The target is a bacterial DsrE family protein.

Target sequence: MNKKCLHILWVNDNPVTAENMVFMYATNSLLKGWWEEVHLILWGATVKLICEDVKLQGLLKKFHDAGGHVSACRKCAENLGVFEQIEKLEGVDEVFYIGEAFTKILKDDEKLITI

Starting antibody Fv, with VH and VL each numbered sequentially: VH: QVQLVQSGAEVKKPGASVKVSCKASGYGFNGHSINWMRQAPGQGLEWMGWIKPVNGRTTYADKFQGRVTFTLDTSISTAYMELSRLRSDDTAVYYCARLKLLLFGNFLLYWGQGTLVTVSS VL: DVVMTQSPLSLPVTLGQPASISCRSSQSPVKNRFSNNIHWYLQKPGQSPQLLIYLISNRASGVPDRFSGSGSGTDFTLKISRVEAEDVGVYYCMQAFQEPFTFGQGTKLEIK

Backbone model:
Amino acid sequence: MNKKCLHILWVNDNPVTAENMVFMYATNSLLKGWWEEVHLILWGATVKLICEDVKLQGLLKKFHDAGGHVSACRKCAENLGVFEQIEKLEGVDEVFYIGEAFTKILKDDEKLITI
Amino acid sequence: QVQLVQSGAEVKKPGASVKVSCKASGYGFNGHSINWMRQAPGQGLEWMGWIKPVNGRTTYADKFQGRVTFTLDTSISTAYMELSRLRSDDTAVYYCARLKLLLFGNFLLYWGQGTLVTVSS
Amino acid sequence: DVVMTQSPLSLPVTLGQPASISCRSSQSPVKNRFSNNIHWYLQKPGQSPQLLIYLISNRASGVPDRFSGSGSGTDFTLKISRVEAEDVGVYYCMQAFQEPFTFGQGTKLEIK
Repeated sequence: MNKKCLHILWVNDNPVTAENMVFMYATNSLLKGWWEEVHLILWGATVKLICEDVKLQGLLKKFHDAGGHVSACRKCAENLGVFEQIEKLEGVDEVFYIGEAFTKILKDDEKLITI
Repeated sequence: QVQLVQSGAEVKKPGASVKVSCKASGYGFNGHSINWMRQAPGQGLEWMGWIKPVNGRTTYADKFQGRVTFTLDTSISTAYMELSRLRSDDTAVYYCARLKLLLFGNFLLYWGQGTLVTVSS
Repeated sequence: DVVMTQSPLSLPVTLGQPASISCRSSQSPVKNRFSNNIHWYLQKPGQSPQLLIYLISNRASGVPDRFSGSGSGTDFTLKISRVEAEDVGVYYCMQAFQEPFTFGQGTKLEIK
């Protein structure tokens, strides 16, 4: 049987939405076994937001400790001046030029939601 | 400084069970699956399945379904593999390994030192 | 189950010479994000396996650049540009694109 994997493209930098939808659903999905894998992809303003918001950093760590995977757009991090911060941030697994990988997610019809 | 330290070698008779431990350190135990492999003397590696510490979910390779059980004690960051109704062809070195998950990949990055289980009458 | 077939199974090599190991899968990887999950491990005498190459062509941390991996479809290759004494051991390819995960039979590399 194939794994069930969810990708969450997280672009909306409203911290209320981050806490009450993104991390709430992503972390609970792993804890309760609703998804075998959850991949959180930080693209755009959320790359900077996560470097600045200590409460969201705590939620990111909880998501990662539950087995969640976290990747971030390197180009966004460079453009927003936070590459060294995001690369060292606890709970972030990969920081890379993500456009080709994201295109493959779309072309392979992977389960993806954008928030 | 990630380490997986396994229990010592065991000698068992056919029909018995063996329980091998795998103690993890240097990382967040709940966040990574533990995979079990074995290697019979002079033979290659064989994947037995995995357990996810965060929720206790398991997958067993069909060959071992019904004879192997993976368990955890998360309070001491330890995974266990128990193999029952042992036969002489279960003689092997048993390994635990931690899975590394990437966006497009999963691979066995850190391995325990192995546990020799000898089954002889 | 996916069968991984290595060739050769025994590889005696002169120090300083190149070596090449092939690995063939019995099934094409499925079209999903795991399709490149072909990995190479080295098991040195008396040791646990250690990751050498992941995702076909990426060297694991600390692996010298004389090791390289390539391949596509069902055919994969590990190359060592110049064999050194520390390269002695058994090389395994592994597929992780489909459960059960399976290993090749192993290729024993030794210095002649």

All structures and binding outcomes described here come from computation, not measurement.

## Variant 1: VH G28T

The binder with VH G28T is predicted to outbind the starting design. Glycine at this CDR-H1 position makes no steady contact, whereas threonine hydrogen-bonds to target D65 and rests against it. A hydroxyl is a natural partner for a carboxylate, which probably explains the gain. VH L103 also picks up target F96, and VL N32 forms a backbone hydrogen bond to target K104. This variant becomes the baseline.

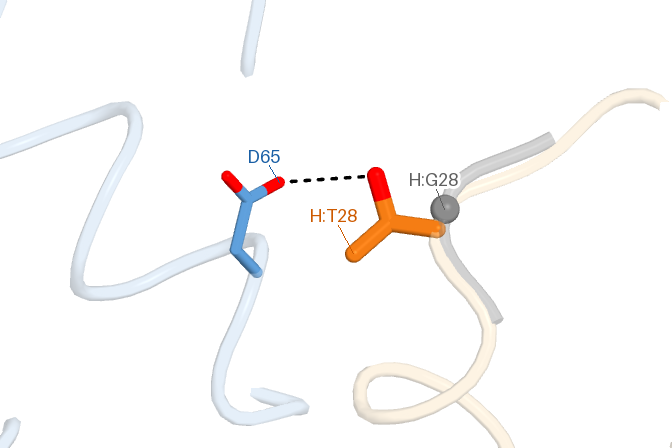
VH G28T beside target D65, with the old side chain in gray, the new one in orange and the target in blue. The close-ups each come from a single predicted structure, whose polar contacts are dashed; the discussion ignores those that don't recur across predictions.

## Variant 2: VH L101I and VL R33L

If VH L101I with VL R33L is tested, it is expected to come out about level with the baseline. In CDR-H3, isoleucine keeps target H69 but loses E37 and H39. In CDR-L1, leucine trades arginine's salt bridge to target E37 and hydrogen bond to H39 for packing against I105 and E110. Its neighbors VL K31 and N32 gain contacts with target D108, so gains and losses may cancel. Neither substitution is kept.

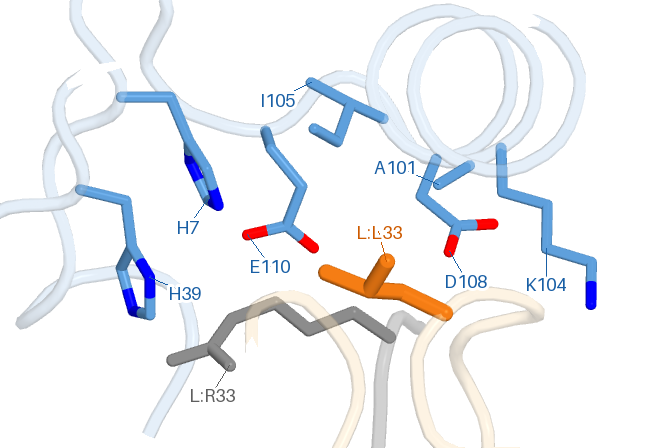
VL R33L among target residues including H39, I105, D108 and E110.

## Variant 3: VH K52N

For the VH K52N variant, predicted affinity declines sharply. The CDR-H2 lysine forms a salt bridge with target E36 and a hydrogen bond to its backbone. With asparagine, the binder cannot be placed reliably on the target. A shorter, neutral side chain presumably lacks the reach and charge that this acidic site favors. The lysine stays.

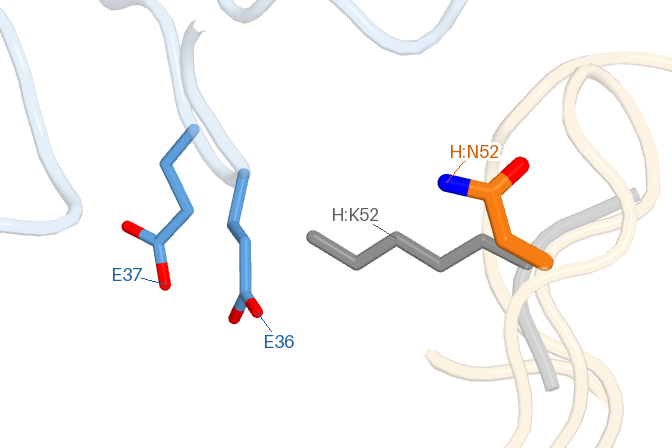
VH K52N near target E36 and E37.

## Variant 4: VH K52E and VL F34Y

Introducing VH K52E and VL F34Y greatly decreases predicted affinity. Glutamate loses both links to target E36 and only grazes K3, while the bond from VH T28 to target D65 also disappears. The CDR-L1 tyrosine adds a hydrogen bond to target E37. Given variant 3, the likelier cause is the charge reversal beside two target glutamates. The pair is dropped.

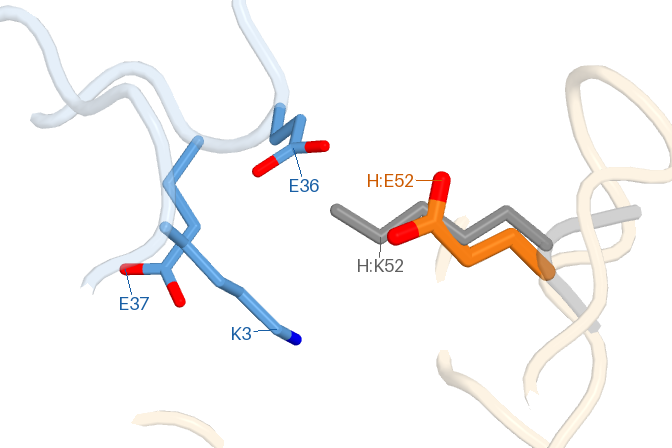
VH K52E with target K3, E36 and E37.

## Variant 5: VH N30I/L102Y

With VH N30I/L102Y, the prediction is a much looser binder than the baseline. VH N30 lies at the fringe of target D65, A66 and G67, and VH L102 sits against target E94. The variant has no dependable modelled arrangement, so contacts cannot explain the loss. Either a nonpolar group in CDR-H1 or a bulky ring in CDR-H3 could be responsible, and neither is retained.

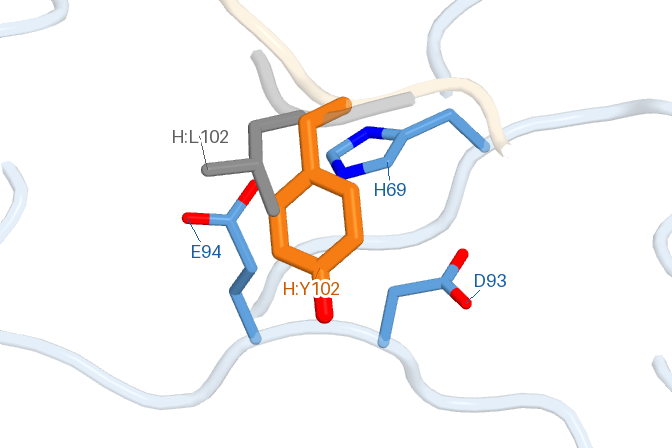
VH L102Y near target H69, D93 and E94.

## Variant 6: VH G31S and VL F34Y

The binder with VH G31S and VL F34Y is predicted to outbind the baseline. Serine preserves glycine's backbone-to-backbone hydrogen bond with target D65 and adds packing against that residue. Where phenylalanine only brushes target N2 and E37, tyrosine has a hydroxyl to offer and hydrogen-bonds to E37. Either addition could help, and both enter the baseline.

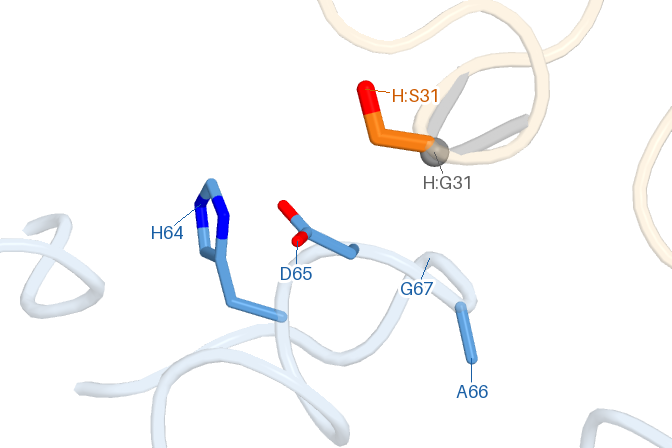
VH G31S alongside target H64, D65, A66 and G67.

## Variant 7: VH N30T/F104L

If tested, VH N30T/F104L is expected to come out ahead of the baseline. Threonine turns a glancing CDR-H1 contact into a hydrogen bond to the backbone of target D65. In CDR-H3, leucine keeps phenylalanine's contacts with target A101 and K104 but gives up I105. Elsewhere, VL S35 gains a hydrogen bond to target K104, and VH R57 loses its salt bridge with target E36. The new bonds may outweigh the losses, though the two substitutions cannot be credited separately. Both are carried forward.

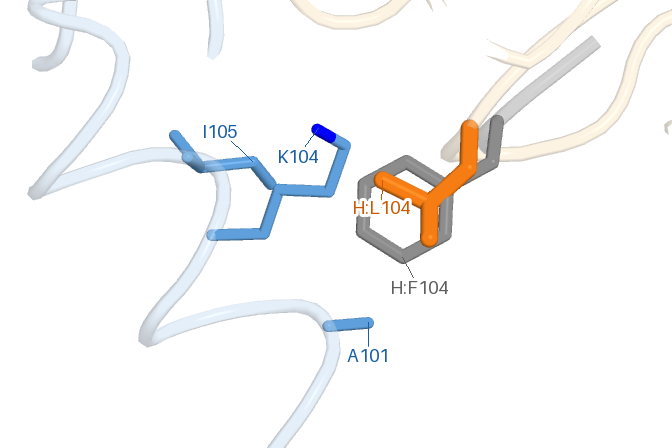
VH F104L against target A101, K104 and I105.

## Variant 8: VH W50D and VL N36Q

For the variant with VH W50D and VL N36Q, predicted affinity holds roughly steady. The CDR-H2 tryptophan leans on target E36, while aspartate makes no lasting contact. Either amide at VL 36 merely skims target K104. VH K52 loses its hydrogen bond to the target E36 backbone as VH R57 gains one to the backbone of target G33, perhaps in compensation. The baseline is unchanged.

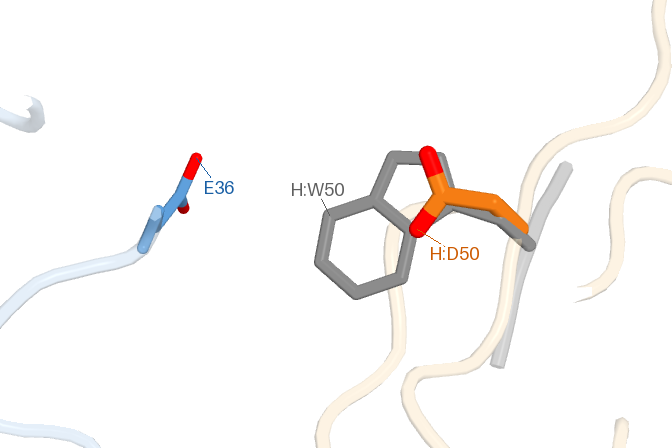
VH W50D next to target E36.

## Variant 9: VH S31M/K52T

Introducing VH S31M/K52T lowers predicted affinity severely. Methionine still lies against target H64 and D65, but the backbone hydrogen bond with D65 is gone. Threonine retains none of lysine's contact with target E36. The result fits a need for lysine at VH 52, although the CDR-H1 change may add to the cost. Both are discarded.

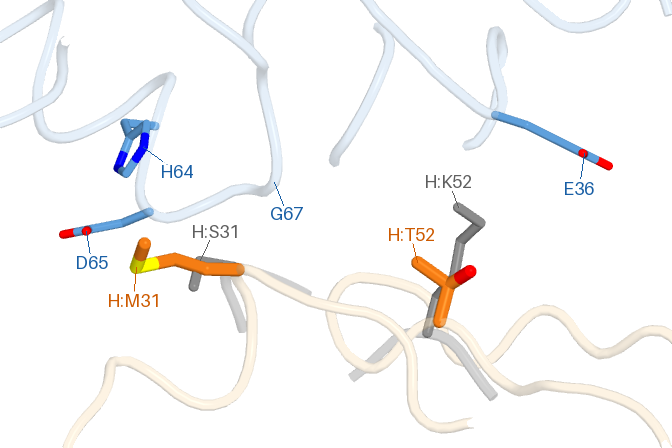
VH S31M/K52T with target E36, H64, D65 and G67.

## Variant 10: VH K52N/N55F

VH K52N/N55F gives a binder computed to be far looser than the baseline. Asparagine at VH 52 hardly reaches target E36, and phenylalanine at VH 55 replaces a hydrogen bond to the target L30 backbone with packing against G33. VH R57 regains its salt bridge with target E36, but this nearby charge apparently cannot make up for the two losses. The baseline stands.

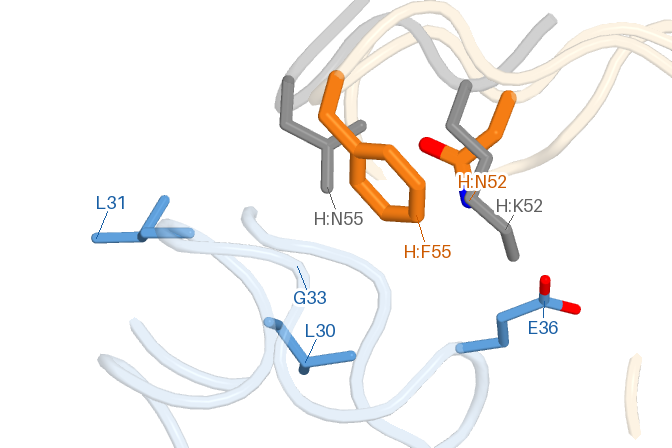
VH K52N/N55F facing target L30, L31, G33 and E36.

## Variant 11: VH N55S and VL S35G

The binder with VH N55S and VL S35G is predicted to underperform the baseline. Each substitution shortens a side chain and removes a hydrogen bond, from VH 55 to the target L30 backbone and from VL 35 to target K104. Neither new residue makes a steady contact, and VH L104 also loses touch with target K104. These losses plausibly explain the decline, and the pair is set aside.

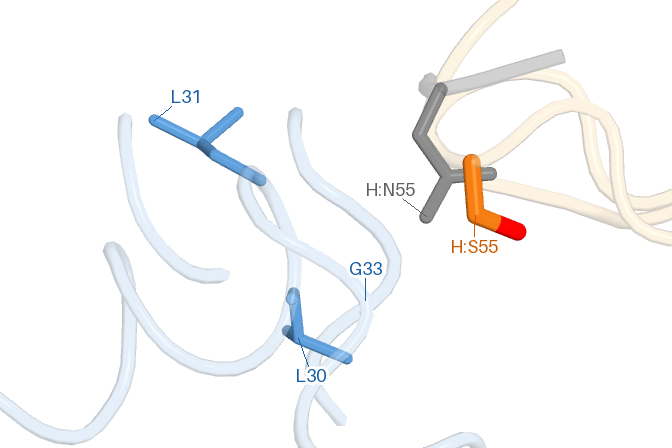
VH N55S near target L30, L31 and G33.

## Variant 12: VH N55Y/R57K

In a test, VH N55Y/R57K is expected to fall behind the baseline. Tyrosine settles against target G33 and forfeits the hydrogen bond to the L30 backbone. Lysine forms a salt bridge with target E36, which arginine only grazes, while VH W50 loses its contact there. The added ion pair seems insufficient to offset the lost bond or the bulk of the ring. Neither substitution is adopted.

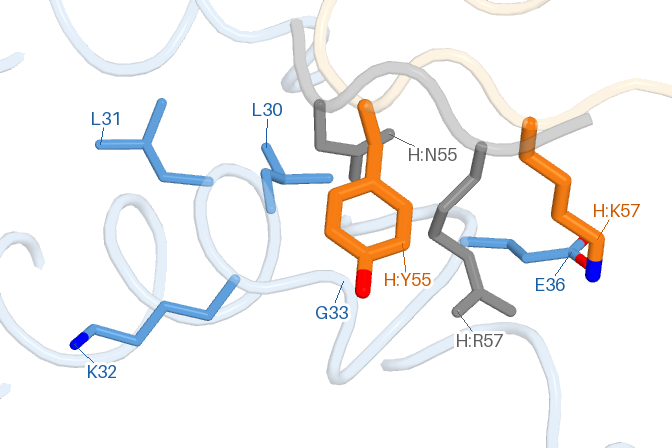
VH N55Y/R57K beside target L30, L31, K32, G33 and E36.

## Variant 13: VH R57L and VL S35F

With VH R57L and VL S35F, computed affinity stays about the same. VH 57 is peripheral as either arginine or leucine, which may be why its charge can be spared. Phenylalanine exchanges serine's hydrogen bond to target K104 for packing against it, a reasonable trade given lysine's long hydrocarbon stem. The baseline remains as it is.

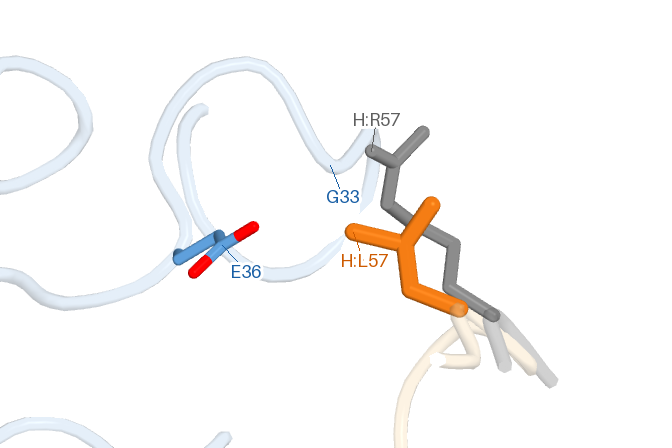
VH R57L near target G33 and E36.

## Variant 14: VH L104W

Introducing VH L104W leaves predicted affinity essentially unchanged. Leucine contacts target A101 and K104, whereas the larger indole lies farther along the helix, on K104, I105 and D108. VL S35 loses its hydrogen bond to target K104, and VL Y34 its contact with target C5. The site appears to accommodate bulk without rewarding it, and leucine stays.

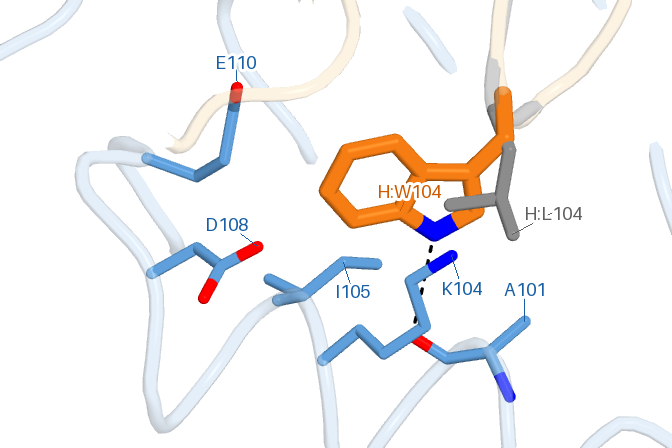
VH L104W among target A101, K104, I105, D108 and E110.

## Variant 15: VH N106R and VL R33I

VH N106R with VL R33I yields a binder predicted to be tighter than the baseline. Isoleucine gives up arginine's salt bridge with target E37 and backbone hydrogen bond to E110, and packs against I105 and E110. In CDR-H3, VH 106 only brushes target E37 before and after. Elsewhere, VH L103 gains target H69 and VH R57 bonds to the target G33 backbone.

Nonpolar contact with target I105 may help, as may positive charge near E37. Leucine at VL 33 makes similar contacts in variant 2 without a net gain, so the contacts leave the cause open. Both substitutions join the baseline.

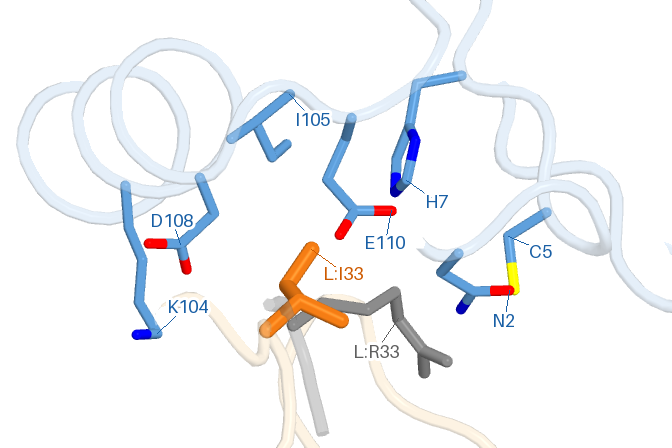
VL R33I among target residues including C5, I105, D108 and E110.

## Variant 16: VH N55I/R57Y

The binder with VH N55I/R57Y is predicted to roughly match the baseline. Isoleucine loses the hydrogen bond to the target L30 backbone but spreads over L31, K32 and G33. Tyrosine keeps arginine's bond to the target G33 backbone, drops the one to K32 and adds packing against E36. VH K52 switches from the target E36 backbone to a salt bridge with E37. Broader packing and the new ion pair may repay the lost bonds. The baseline is retained.

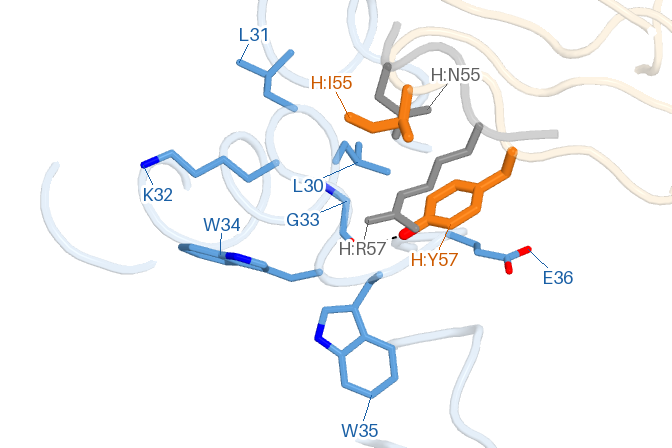
VH N55I/R57Y along target residues L30 to E36.

## The best design and what the target favors

The best design is variant 15, which carries VH G28T/N30T/G31S/F104L/N106R and VL R33I/F34Y. Its interface is modelled with confidence, and it is predicted to bind far better than the start.

Final sequence: VH: QVQLVQSGAEVKKPGASVKVSCKASGYTFTSHSINWMRQAPGQGLEWMGWIKPVNGRTTYADKFQGRVTFTLDTSISTAYMELSRLRSDDTAVYYCARLKLLLLGRFLLYWGQGTLVTVSS VL: DVVMTQSPLSLPVTLGQPASISCRSSQSPVKNIYSNNIHWYLQKPGQSPQLLIYLISNRASGVPDRFSGSGSGTDFTLKISRVEAEDVGVYYCMQAFQEPFTFGQGTKLEIK

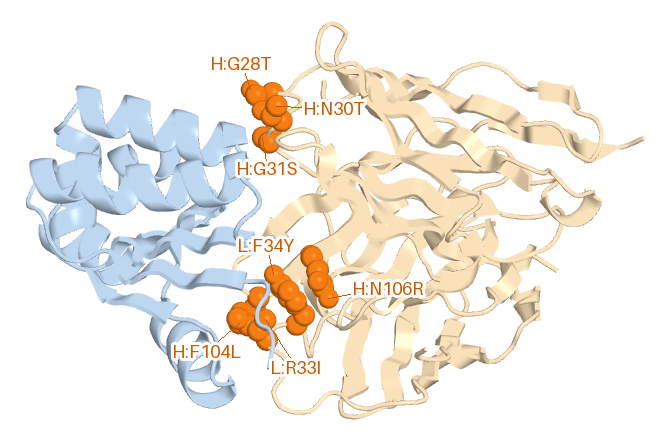
The final complex, with the target in pale blue, the binder in pale orange and side chains that differ from the start as orange spheres.

The predictions most consistently favor lysine at VH 52, beside target E36 and E37. Every variant with asparagine, threonine or glutamate there fares far worse, although only asparagine is tried alone. Because the lysine's individual contacts can shift without a net penalty, its charge and reach probably matter more than any one bond.

Around target D65, the predictions favor small hydroxyl-bearing residues: threonine at VH 28 and 30 and serine at VH 31, with the clearest evidence for VH T28. Leucines at VH 101 to 104 supply the central packing, with VH L103 touching target H39, I41, H69, F96, I98 and I105. In CDR-L1, the favored design sets a nonpolar VL I33 against target I105 and uses VL Y34 and S35 for hydrogen bonds to target E37 and K104. Asparagine at VH 55 suits the target L30 backbone, though isoleucine is tolerated alongside VH R57Y.

Besides replacing VH K52, the predictions argue against VH N30I/L102Y, VH N55Y/R57K and shortening VH 55 and VL 35 together. VH 50 and 57 appear more permissive, and extra bulk at VH 104 brings no expected benefit.